Client: Which surface of the target does this minibinder cover?

Consultant: It covers a largely hydrophobic helical patch and the flanking loops on a peptidase M12A domain-containing protein from Paraphaeosphaeria. All structures and binding effects here are computed, not measured.

Client: The target sequence is: MWPILGHEFGHVLGFGHEHQRDDRDKHILFNCDKVLGYQQSLAKLMTSGRPLSQQLAHDLLCNDWRTALSIGSTLNAFVYWPTQRMFGSFDKDSIMHYGSEGFSDKRLCTPSTPSGCPITTLNGEYIWPKMKVSAGDAQAAREMYPWREPALPGPARGK

The starting binder is: GEHFQFFPADDGTIYLADGKSLPEDDFHRAVDAAPNNPGSLRGRLRRAIDVLVDYLENDQDEDRLEEVMEAANEFAQLIAEVIEEAQ

A model of the two together, with the target as the first chain:
């Protein structure tokens, strides 16, 4: 509960997902077909509007966030978002970074079988959910909101 | 969901859920133009941010949940006021 609230407060402050940064592929592996609902999304895209081949539908679904969004696919939470404001370097510890289990098929994605997970480290390792804001998250907040706190009104002397 | 009320983009623009936008620099200029005291738009916004960040950086205490939710609501209200003033 609390880590979910922390993640959502990050969105309130205007922060997007760390795993959707435009440089994310230098830091994690995205296994698009391991996202829960991938097959349903693929089928929906292939049969809606103009006909698409399976390969083209896959390429759009996994690389074009507008396509994933337009059909209500869970893939829109994983395809990179090239327009989000980025703060500092990629932060693997960010509370805005999904763990490997996010939107996974739990029968395929486990800490001992990370190859079945939507995302892993570059070495194919399981990414544990983040439970706490990182130093990078705190710095991002300072960068976005740099204003000084005003002085308190007197007479708070001696505190 | 995936819709943001307040989304800073990499082109220096802040996009809003209602389809409006403003330059990020104009947002900061509007905040900086407010009087620098605890009751002003600027002071209240900083305090709400500090409550949210402090909660996230420390043990996330259930006893503080109401305070943190109030800070999130205050932040959202103040952001809307800043955006209106900047336009």

What does Phe7Leu do? This binder strand residue touches target Trp81, Thr83 and Gln84.

Consultant: It is predicted to be neutral, so the template, our best design so far, stays. Leucine keeps only target Trp81, suggesting the other contacts add little.

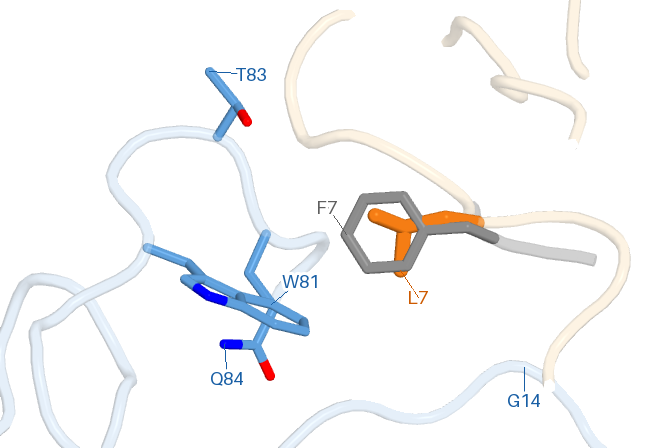
Phe7Leu beside target Trp81, Thr83 and Gln84, with the old side chain gray, the new one orange and target residues blue. Each close-up shows one of several predicted models, with close polar atoms joined by dashes; only those that persist from model to model count as bonds in the text.

Client: And Asp50His, in helix 2? The aspartate lies near target Glu149.

Consultant: Predicted affinity rises, and this mutant becomes the template. Histidine rests against that glutamate, probably relieving repulsion between negative charges.

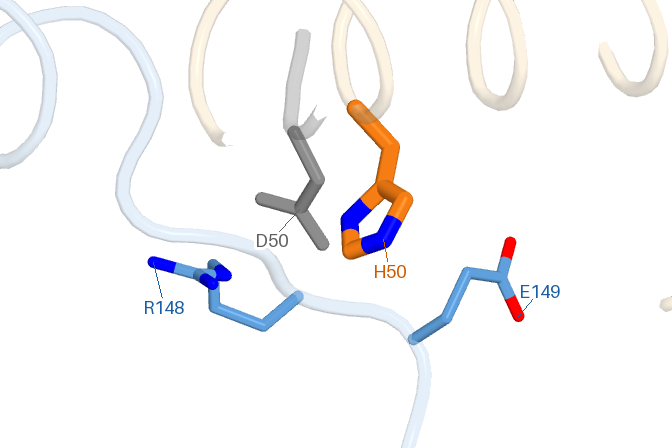
Asp50His beside target Arg148 and Glu149.

Client: In that helix, Arg46 touches target Trp147 and forms a salt bridge with Glu149. What about Arg46Gln?

Consultant: The predicted effect is negative. Glutamine contacts target Trp147 and Arg148 and hydrogen-bonds to the tryptophan's backbone, apparently too little to replace the salt bridge.

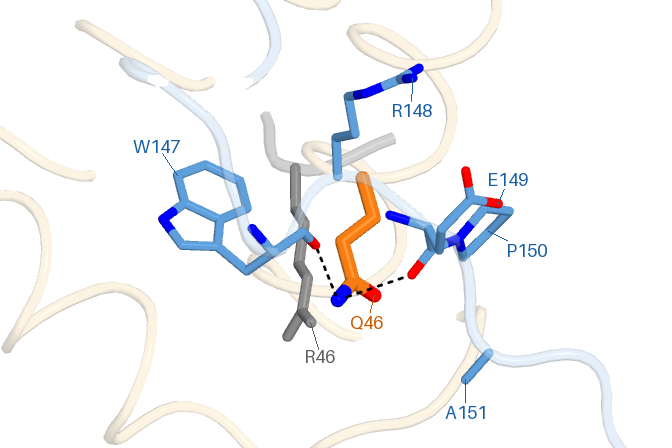
Arg46Gln beside target Trp147, Arg148 and Glu149.

Client: Glu24Asp shortens a helix 1 residue that pairs with target Arg85 and touches Met144.

Consultant: That is predicted to diminish binding. Aspartate keeps the salt bridge but loses the methionine, so reach seems to matter alongside charge.

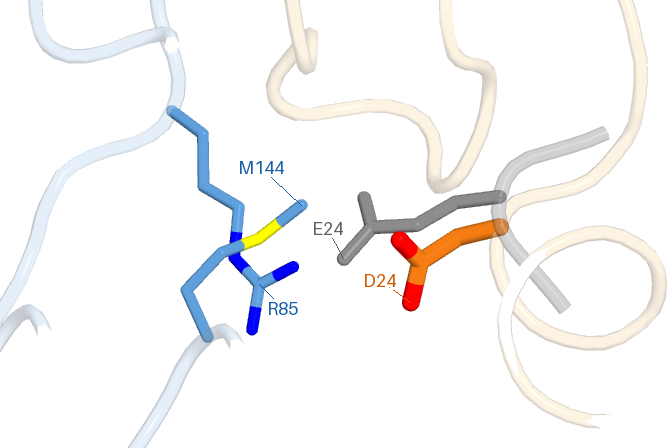
Glu24Asp beside target Arg85 and Met144.

Client: What about Leu56Gln, in a binder loop touching target Leu13 and Val133?

Consultant: It is predicted to be severely damaging, and no reliable binding arrangement emerges. This template may depend on leucine to cover those hydrophobic residues.

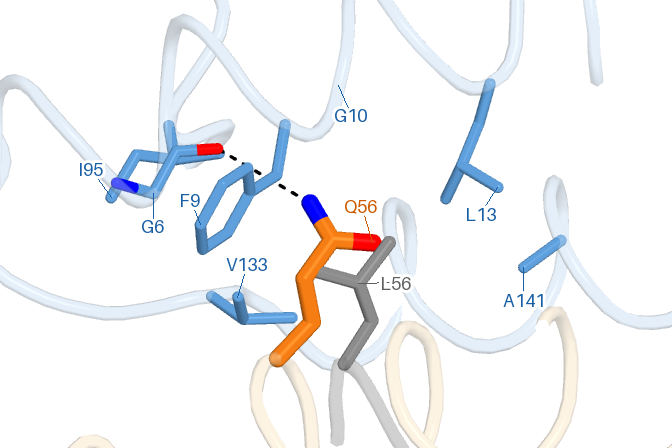
Leu56Gln beside target Leu13 and Val133.

Client: And Pro8Leu/Leu52Phe/Leu56Gln? Besides that loop contact, the strand proline touches target Gly14 and Met144 and bonds to Arg85's backbone, while the helix 2 leucine touches target Phe9 and Leu13.

Consultant: Together they are predicted to be advantageous, and all three enter the template. The binder shifts. Its Leu8 adds a backbone hydrogen bond to target Gly14 and reaches Phe15 and Phe87. Its Phe52 nestles among target Phe9, Gly10, Leu13, Phe15, Val133 and Ala141, while its Gln56 meets target Lys132. Fuller hydrophobic packing may explain the gain and make the glutamine acceptable, but no single mutation can be credited.

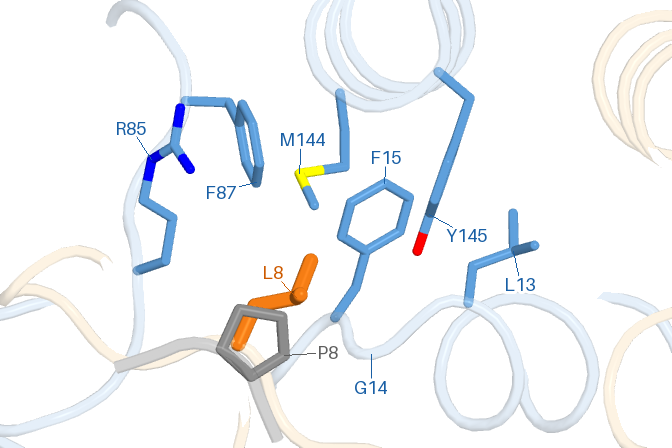
Pro8Leu beside target Gly14, Phe15, Arg85, Phe87 and Met144.

Client: In helix 1, His28 touches target Met144 and hydrogen-bonds to its backbone. How does His28Ile fare?

Consultant: Predicted affinity falls sharply, with no dependable placement of the binder. Isoleucine's side chain cannot make that hydrogen bond, which is a likely cause.

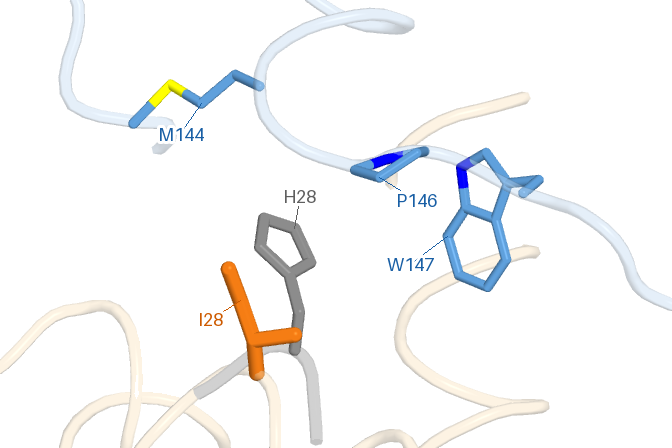
His28Ile beside target Met144, Pro146 and Trp147.

Client: Ala48, in helix 2, only grazes target Phe9. What does Ala48Ile do?

Consultant: It is predicted to be strongly deleterious. Isoleucine presses against that ring, but binder Phe52 loses target Phe15. The branched bulk may disturb the neighboring packing.

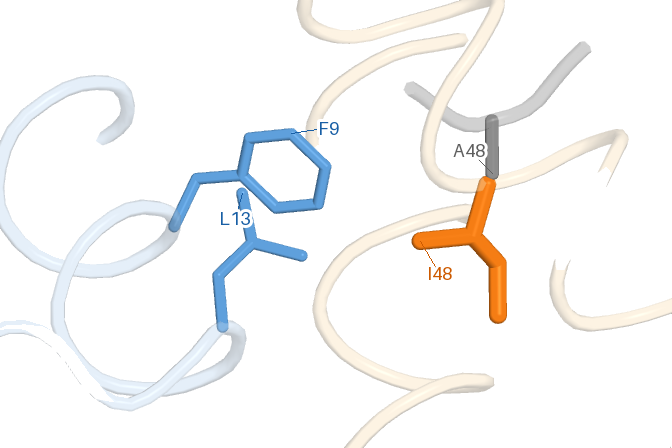
Ala48Ile beside target Phe9 and Leu13.

Client: And Ala48Gly, at the same glancing contact?

Consultant: The predicted effect is negative. Glycine still just brushes target Phe9, so contacts do not explain it. Its flexibility might weaken the helix in this template.

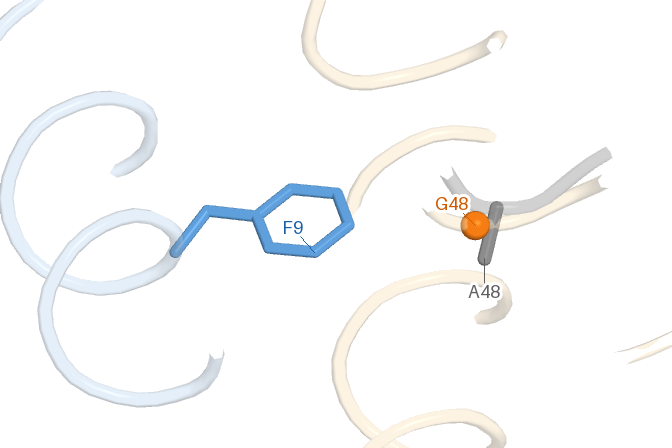
Ala48Gly beside target Phe9.

Client: What about Asp32Met/Val51Trp/Tyr55Val? The helix 1 aspartate skims target Trp147, and the helix 2 valine touches target Phe9. The loop tyrosine contacts target Leu5, Gly6, Ile95 and Val133, with a backbone hydrogen bond to the last.

Consultant: This mutant is predicted to be highly damaging and has no convincing docked arrangement. Losing the tyrosine's broad packing or crowding in a tryptophan could be responsible, but the mutations cannot be separated.

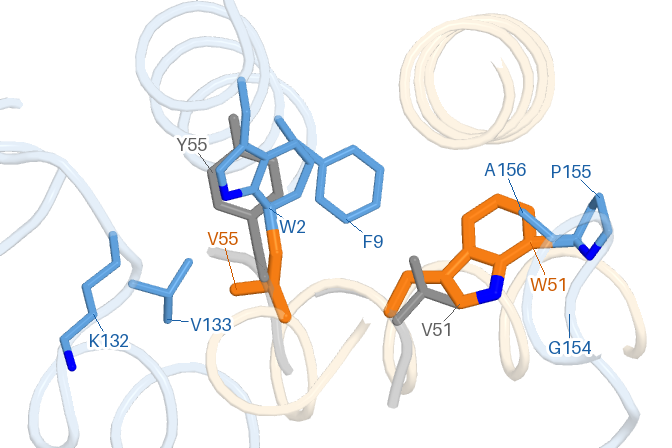
Tyr55Val and Val51Trp beside target Trp2, Phe9, Lys132 and Val133.

Client: Gln56Ile replaces the loop glutamine lying against target Lys132. What happens?

Consultant: Predicted affinity falls. Isoleucine touches target Val133, but binder Arg46 loses its salt bridge, and binder Ile49 and Phe52 lose some packing. After the binder's shift, a branched hydrophobic residue here may unsettle the wider fit.

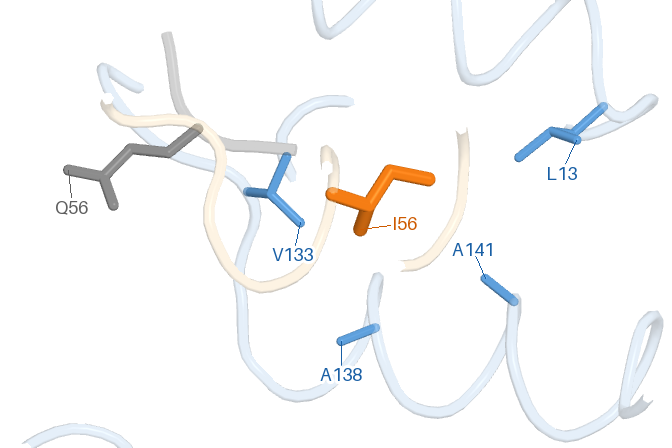
Gln56Ile near target Leu13 and Val133, with the old binder laid onto the new pose.

Client: And Phe6Ile, where the binder's strand touches target Leu13 and Gly14?

Consultant: It is predicted to boost binding and joins the template. Isoleucine keeps both contacts, and binder Ile14 now reaches target Met144. The smaller side chain may let the strands settle better, though the local contacts give no clear explanation.

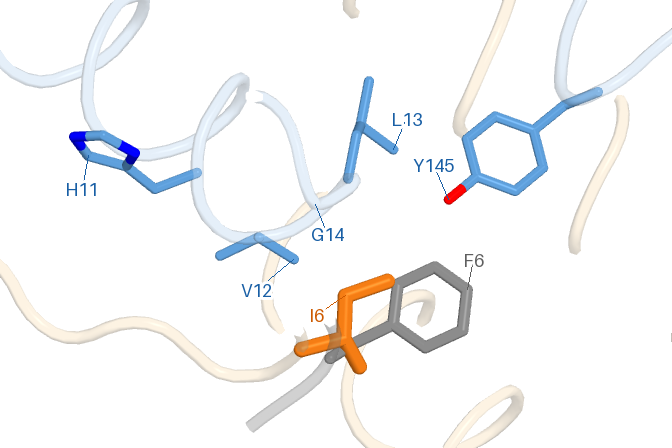
Phe6Ile beside target Leu13 and Gly14.

Client: How does Ala48Gly fare on this template, where alanine still hardly meets target Phe9?

Consultant: Here it is predicted to be tolerated, without a clear gain, so alanine stays. Glycine's contact is equally slight. Its cost apparently depends on the surrounding design.

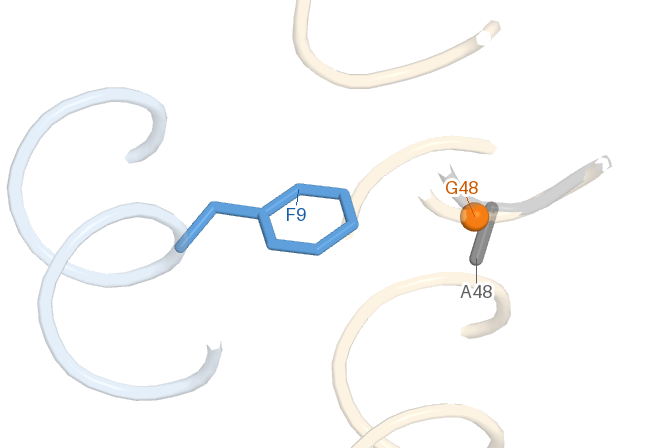
Ala48Gly beside target Phe9.

Client: Ile49Ala trims a helix 2 residue resting on target Leu13 and Tyr145.

Consultant: The predicted effect is strongly negative. Alanine loses both and only brushes target Trp147, probably leaving a hydrophobic gap.

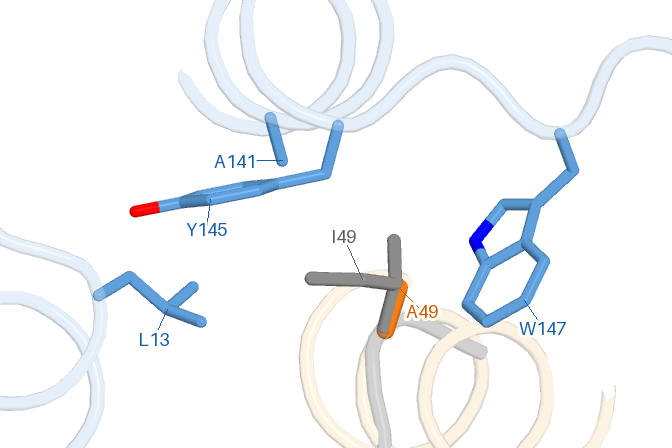
Ile49Ala beside target Leu13, Tyr145 and Trp147.

Client: And Leu45Ala, a helical turn earlier, where leucine scarcely reaches target Trp147?

Consultant: It is predicted to be deleterious. Alanine actually makes fuller contact with that tryptophan, so the interface does not explain the loss. Leucine may support the binder's own fold.

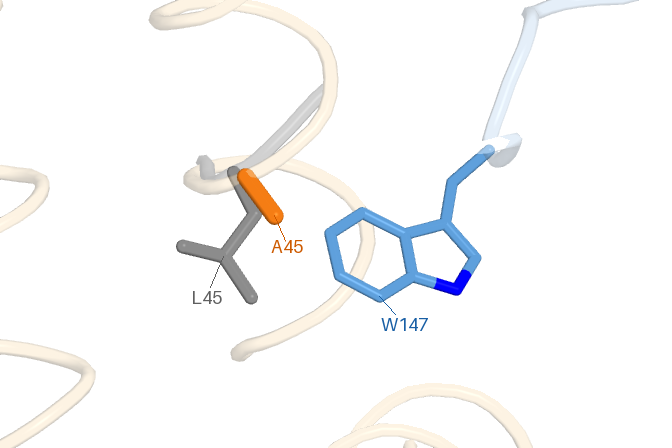
Leu45Ala beside target Trp147.

Client: Which design comes out best overall?

Consultant: The one carrying Phe6Ile/Pro8Leu/Asp50His/Leu52Phe/Leu56Gln. It is predicted to bind far better than the start, with a confidently modelled interface.

Its sequence is: GEHFQIFLADDGTIYLADGKSLPEDDFHRAVDAAPNNPGSLRGRLRRAIHVFVDYQENDQDEDRLEEVMEAANEFAQLIAEVIEEAQ

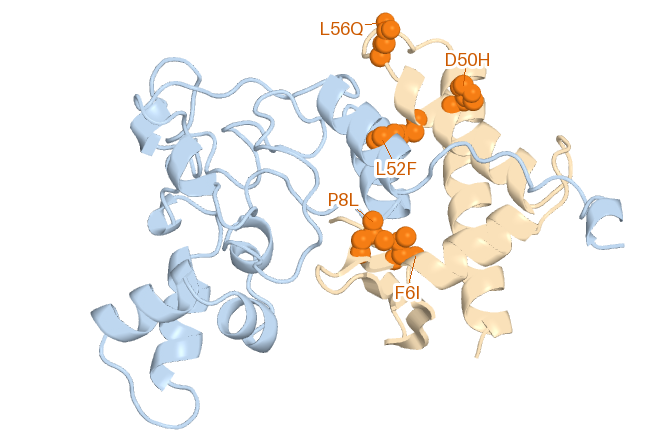
The whole final complex, with the target pale blue, the binder pale orange and side chains that differ from the start as orange spheres.

Client: So what does this target want from a binder?

Consultant: The predictions favor hydrophobic coverage around target Phe9, Leu13, Phe15 and Val133, supplied by binder Ile49 and the aromatic Phe52 and Tyr55. Along the binder's strand, they favor aliphatic Ile6 and Leu8, with backbone bonds to target Gly14 and Arg85. The evidence for binder positions 8, 52 and 55 comes only from combined mutations.

Around that center, they favor polar partners: binder Glu24 reaching target Arg85 and Met144, binder His28 bonding to that methionine's backbone, and binder Arg46 and His50 near target Glu149.

They disfavor an acid at binder position 50, branched bulk at 48, and shorter side chains at 24, 45 or 49. Position 56 needs judging in context, since glutamine is favored there only alongside the mutations at 8 and 52.